Engineer: What surface does this minibinder cover on bacterial single-stranded DNA-binding protein?
The target is: MAGINKAILIGYLGADPEIRYTGSGMAVANFRIATTENWTNKNGERETRTEWHRIVAFGKLAEICGEYLHKGKQVYVEGRIQNRTWEDKDGNKRYITEIVATTLKMLGAPPSGGEAKELTVSPDEAIPPEEDDIPF
The starting binder is: SPSPYDYSDDEIERMFLDHRKELQDILKNYGDQLSDELKREIRREIRLVEGQIRLVREYKARQ

Folding the sequences together gives this model.
Amino acid sequence: MAGINKAILIGYLGADPEIRYTGSGMAVANFRIATTENWTNKNGERETRTEWHRIVAFGKLAEICGEYLHKGKQVYVEGRIQNRTWEDKDGNKRYITEIVATTLKMLGAPPSGGEAKELTVSPDEAIPPEEDDIPF
Amino acid sequence: SPSPYDYSDDEIERMFLDHRKELQDILKNYGDQLSDELKREIRREIRLVEGQIRLVREYKARQ
């Protein structure tokens, strides 16, 4: 029986996207975004939870990712959750969970006037650790 | 492939073909139980997926 598999995420890139190409030359973009939730627990204390999400995009969307996205950029992503199994060089089975993007929108203030203006990221909104090897 | 980030053209095409079929089956089997808003969103997703299928096929045809 078919079901619905949809993820909707707003988060910040932890590093610049990695761009690869298939044998036919189709672009494939890979990057990770962090989503953060904040709440007040039963004891009145503020708590924070950060989740990392692997995003993959293909074709024209991948080209846009490579051209315009960078570490610290906030994005809106719609996509499908995909679980994959792969074998490493030692023969061990490995698992990866990805969001296959079908829609992506860049968030934040556009540059004023639309010309040569540097995008500014607030220093107080530090990005979680830059390690690209977050295990799953 | 030894890397989780390597995708072949055939894998990409199959992934989107499967996704389209799942969405089409939902509309066929459950359409009368879904809101008009949700059905419109599913149809929009089908169109996006069909664009991706067409694109990967165009790339493959040029090889």

Analyst: Its two helices and leading loop lie across the target's strands and adjoining loops, where hydrophobic side chains sit among charged ones. Every structure here is modeled, and every verdict on binding is a prediction drawn from it, not a measurement.

Engineer: What about Tyr7→Ile with Phe16→Val? Both touch target Phe58, and loop residue Tyr7 hydrogen-bonds to target Gln82 and Glu98.

Analyst: The mutant ranks worse. The model cannot place it reliably, so lost aromatic packing is only a possible explanation.

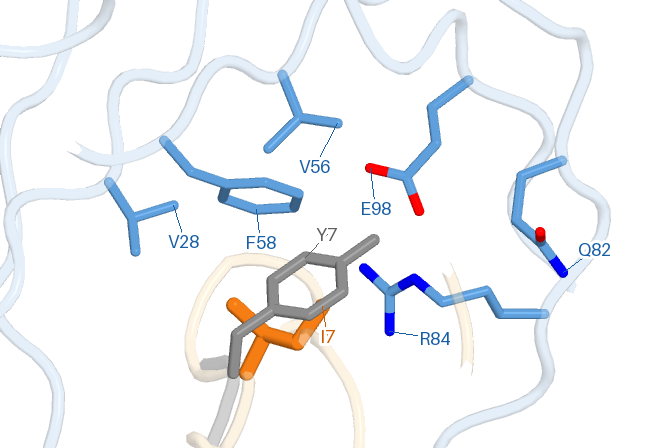
Tyr7→Ile near target Phe58 and Glu98, with the old side chain gray, the new orange and target residues blue. The close-ups each come from a single predicted structure, whose polar contacts are dashed; the text follows the consensus of the predictions, so the two can differ.

Engineer: And Phe16→Ile with Gln52→Arg? First-helix Phe16 rests against target Phe58 and Val100, while second-helix Gln52 grazes Phe58.

Analyst: Predicted affinity decreases. Both new residues meet target Phe136, and Arg52 also reaches target Thr102. Ile16 leaves the original hydrophobic patch, which may be the cost.

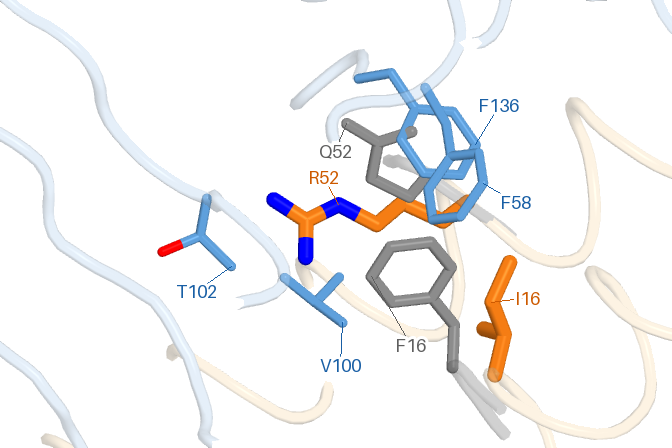
Gln52→Arg and Phe16→Ile with target Phe58, Val100, Thr102 and Phe136.

Engineer: In the leading loop, Pro2→Asn and Asp6→Glu? Pro2 has no stable partner, and Asp6 forms a salt bridge with target Arg20.

Analyst: It ranks about the same. Both new residues only brush the target, suggesting that this bridge is dispensable.

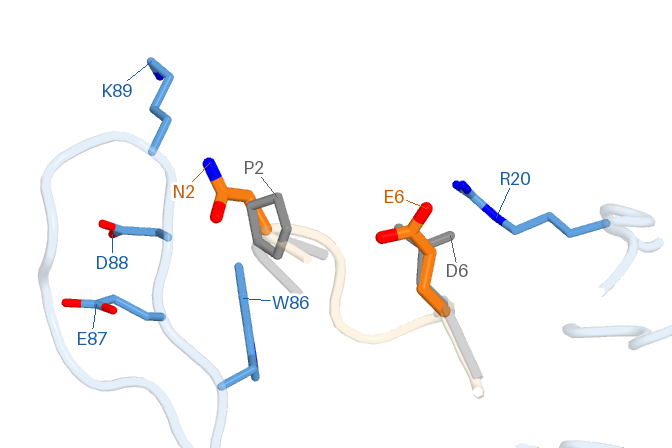
Asp6→Glu and Pro2→Asn near target Arg20, Trp86 and Glu87.

Engineer: Asp9→Glu with Glu45→Leu? First-helix Asp9 hydrogen-bonds to target Thr22 and Ser24. Second-helix Glu45 pairs with target Lys6 and hydrogen-bonds to Thr102.

Analyst: This is expected to be a weaker binder. Glu9 keeps its hydrogen bonds, but Leu45 merely leans on Lys6, so the lost polar contacts may matter.

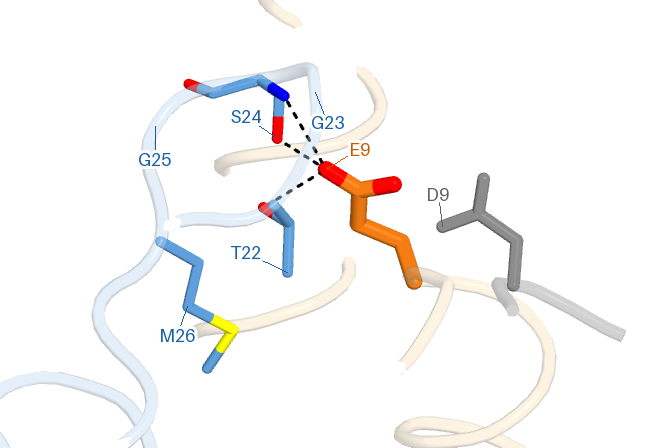
Asp9→Glu beside target Thr22 and Ser24.

Engineer: His19→Asp with Glu41→Asp, one on each helix? His19 hydrogen-bonds to target Arg80, and Glu41 pairs with target Lys6.

Analyst: It is less likely to bind, by the model. No dependable arrangement emerges, so contacts cannot explain why.

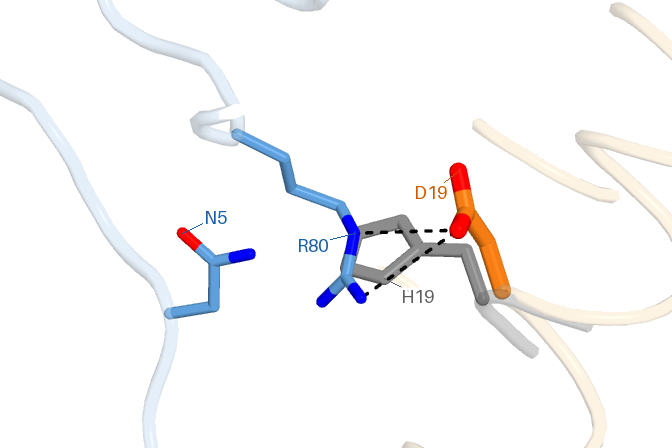
His19→Asp near target Asn5 and Arg80.

Engineer: His19→Tyr with Leu38→Tyr? His19 lies against target Arg80, and second-helix Leu38 hardly reaches target Ile4.

Analyst: It ranks far better and becomes the working design. Tyr19 lies against Arg80 without the hydrogen bond, Tyr38 covers Ile4, and binder Gln52 gains a hydrogen bond to the backbone of target Phe58. Larger rings plausibly fill the interface better, though neither replacement can take sole credit.

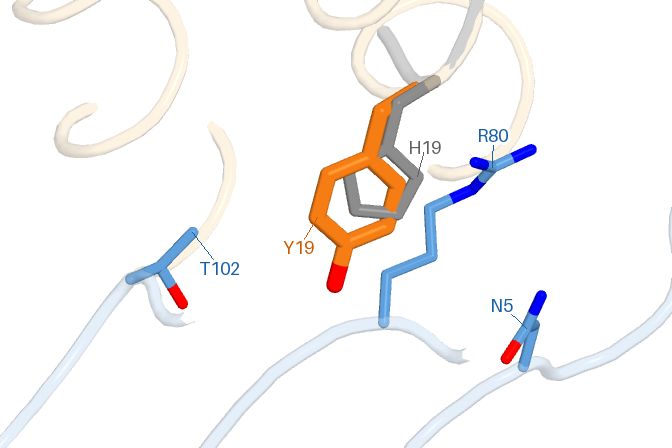
His19→Tyr with target Asn5, Arg80 and Thr102.

Engineer: From there, Glu45→Tyr and Val49→Gly? Glu45 engages target Lys6 and Thr102, and Val49 skims that threonine.

Analyst: Predicted affinity decreases sharply, and the placement is uncertain. Glycine may destabilize the second helix, while tyrosine removes a charge.

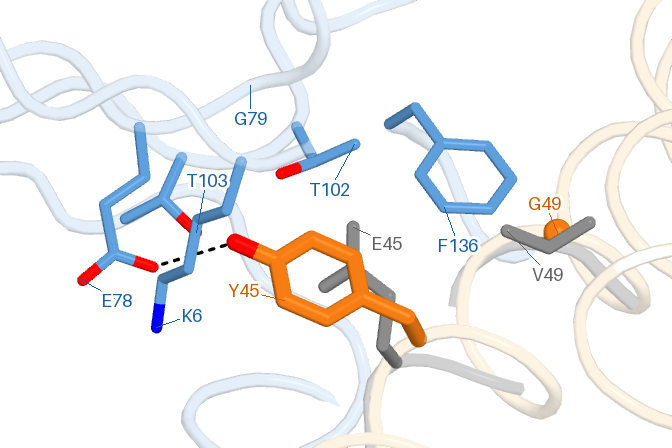
Glu45→Tyr and Val49→Gly near target Lys6, Glu78 and Thr102.

Engineer: On the first helix, Tyr19→Glu and Ile26→Leu? Tyr19 contacts target Arg80, and Ile26 contacts target Gly3 and Ile4.

Analyst: The mutant ranks far worse. Glu19 forms a salt bridge with Arg80, but Leu26 shifts to target Ala2, and binder Glu45 and Gln52 lose hydrogen bonds. Charge pairing apparently cannot make up for the ring and other lost contacts.

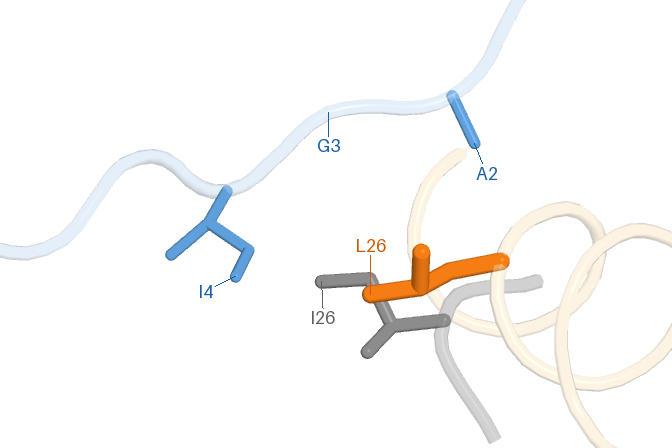
Ile26→Leu beside target Ala2, Gly3 and Ile4.

Engineer: Asp9→Leu with Glu45→Thr? Asp9 hydrogen-bonds to target Thr22 and Ser24, and Glu45 to target Thr102.

Analyst: A much weaker binder is expected. Leu9 meets target Thr22 and Met26 without hydrogen bonds, and the shorter Thr45 scarcely reaches its partners. Both losses may contribute.

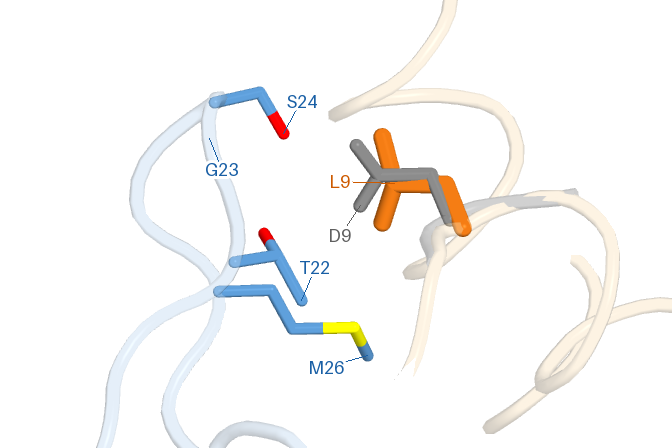
Asp9→Leu near target Thr22, Ser24 and Met26.

Engineer: Met15→Ile with Phe16→Ser? These first-helix neighbors both cover target Phe58 and Val100, and Met15 also meets target Gln82.

Analyst: By the model, it is far less likely to bind. Ile15 retains only Gln82 and Ser16 has no lasting contact, probably leaving the hydrophobic patch poorly covered.

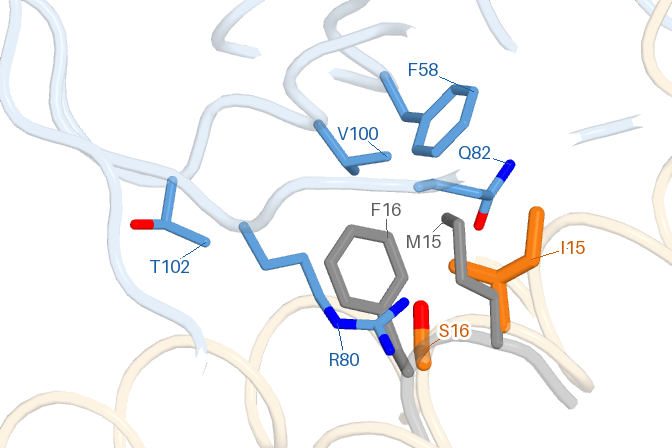
Met15→Ile and Phe16→Ser with target Phe58, Gln82 and Val100.

Engineer: Pro2→Met with Asp25→Gly? Pro2 grazes target Trp86 and Glu87, and first-helix Asp25 grazes target Ala2.

Analyst: Predicted affinity is essentially unchanged. The new contacts are equally faint, as might be expected at the interface's edge.

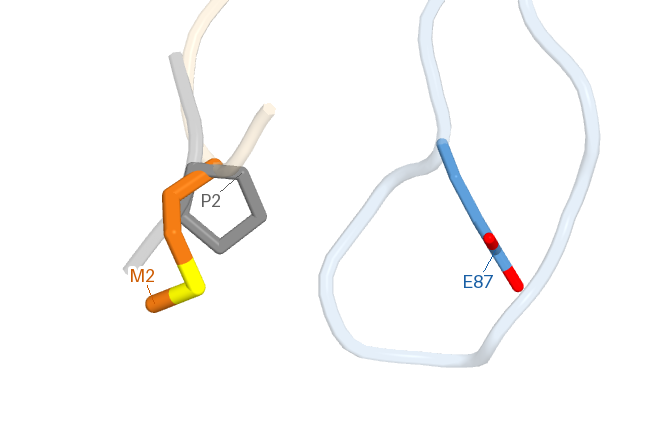
Pro2→Met near target Glu87.

Engineer: Asp9→Leu with Phe16→Tyr? Asp9 bonds to target Thr22 and Ser24, while Phe16 covers target Phe58 and Val100.

Analyst: It ranks far worse. Tyr16 keeps that packing, whereas Leu9 touches both partners without hydrogen bonds. That points toward a polar requirement at position 9, although tyrosine's added hydroxyl could also cost something.

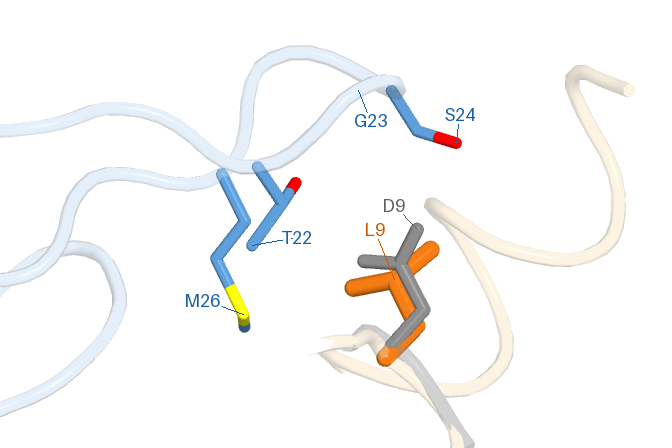
Asp9→Leu beside target Thr22, Gly23, Ser24 and Met26.

Engineer: Ser3→Arg with Leu55→Phe? Loop residue Ser3 hydrogen-bonds to target Arg20, and second-helix Leu55 sits against target Met26, Gly59 and Lys60.

Analyst: Predicted affinity decreases. Phe55 keeps the same neighbors, but Arg3 trades the hydrogen bond for a positive charge beside Arg20, so repulsion is a plausible cause.

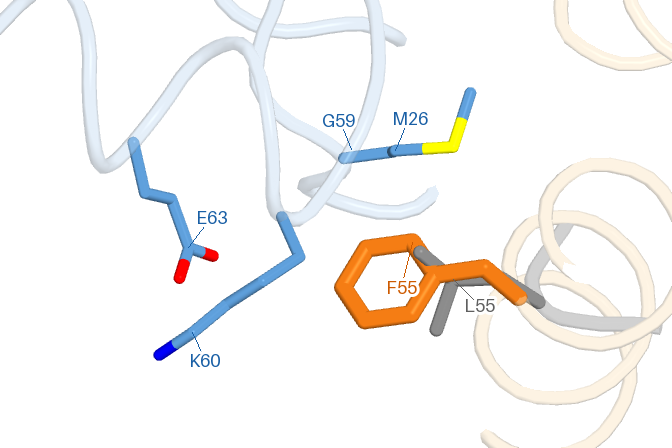
Leu55→Phe with target Met26, Gly59 and Lys60.

Engineer: Met15→Ile with Ile26→Ala? Met15 touches target Phe58, Gln82 and Val100, and Ile26 touches target Gly3 and Ile4.

Analyst: This is expected to be a stronger binder, and both replacements join the working design. Ile15 keeps all three partners and Ala26 keeps Ile4. The contacts don't clearly explain the gain, but they suggest that Ser16 was the main liability in the earlier Ile15 mutant.

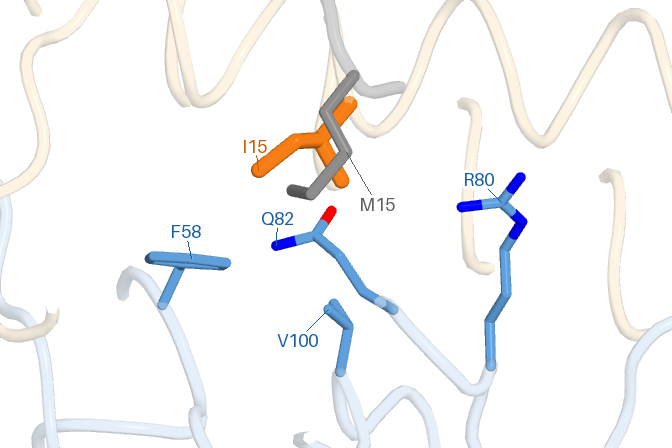
Met15→Ile among target Phe58, Gln82 and Val100.

Engineer: Pro2→Asn with Glu41→Asp? Pro2 skims target Trp86 and Glu87, and Glu41 now lacks a consistent partner.

Analyst: It ranks about level with the working design, which stays. Asn2 makes the same light contacts and Asp41 remains unengaged, so both positions seem tolerant.

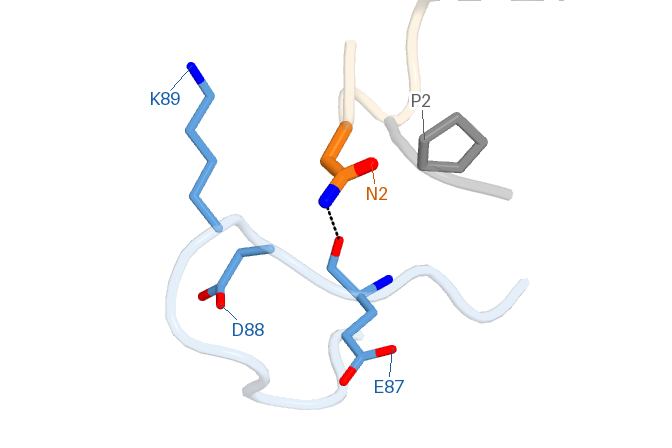
Pro2→Asn near target Glu87, Asp88 and Lys89.

Engineer: Tyr19→Glu with Glu22→Tyr? A helical turn apart, Tyr19 rests on target Arg80 and Glu22 forms a salt bridge with it.

Analyst: Predicted affinity decreases greatly. Glu19 touches Arg80 without a salt bridge, and Tyr22 hydrogen-bonds to the target backbone from Gly3 to Asn5. Those bonds apparently cannot replace the original arrangement of ring and charge.

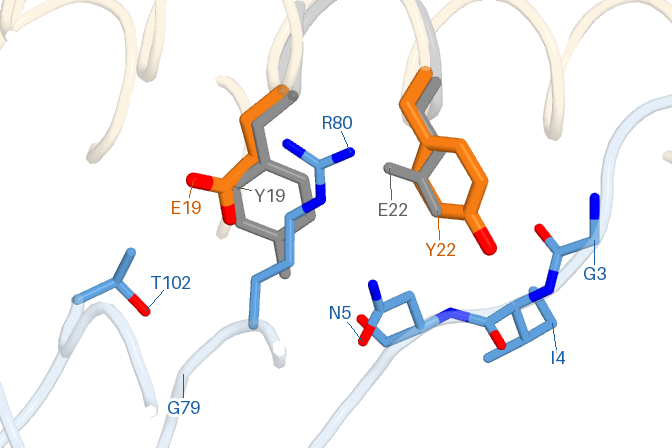
Glu22→Tyr and Tyr19→Glu with target Gly3, Ile4, Asn5 and Arg80.

Engineer: Tyr19→Asn with Glu45→Thr? Tyr19 meets target Arg80, and Glu45 hydrogen-bonds to target Thr102.

Analyst: The mutant is less likely to bind, by the model. Asn19 still touches Arg80, while Thr45 loses the hydrogen bond. Less surface at one position and less reach at the other may both count.

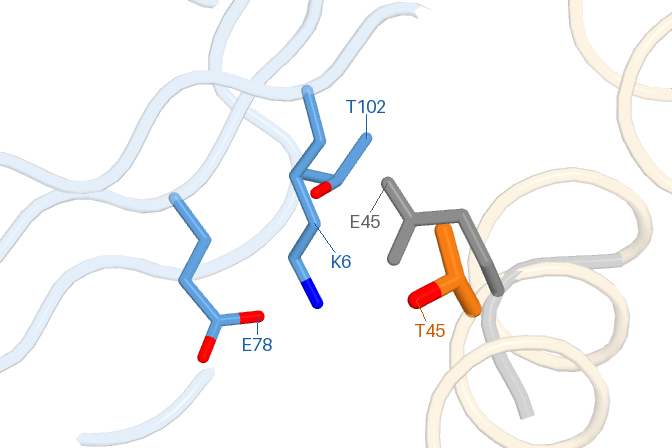
Glu45→Thr near target Lys6, Glu78 and Thr102.

Engineer: Which design comes out best overall?

Analyst: The one carrying Met15→Ile, His19→Tyr, Ile26→Ala and Leu38→Tyr. It ranks far better than the start, and its interface is modeled with confidence.
Its sequence is: SPSPYDYSDDEIERIFLDYRKELQDALKNYGDQLSDEYKREIRREIRLVEGQIRLVREYKARQ

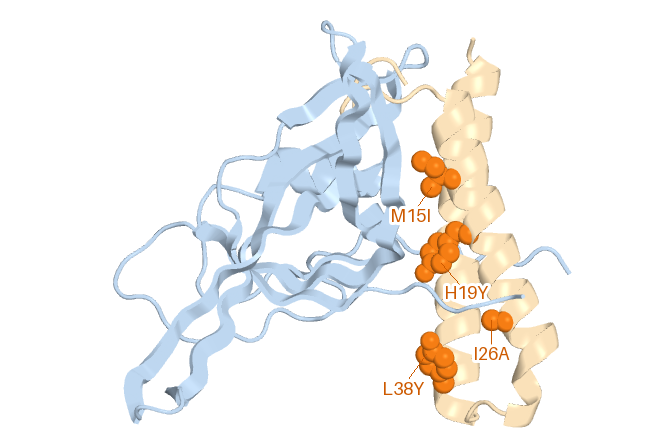
The final complex, with the target pale blue, the binder pale orange and the changed side chains as orange spheres.

Engineer: So what does this target want from a binder?

Analyst: The predictions favor hydrophobic cover from binder Tyr7, Ile12, Ile15 and Phe16 around target Phe58 and Val100. They favor a ring at binder position 19 and an acid at 22 against target Arg80, with Tyr38 and a small Ala26 against target Ile4. They also favor hydrogen bonds from binder Asp9 to target Thr22 and Ser24, and from binder Glu45 to target Thr102.

Because the replacements come in pairs, each single-position preference is an inference. Binder positions 2, 25 and 41 appear to allow some variation. The predictions argue against shrinking Phe16 or Tyr19, putting leucine at 9, removing the acid at 45, or placing a positive charge beside target Arg20.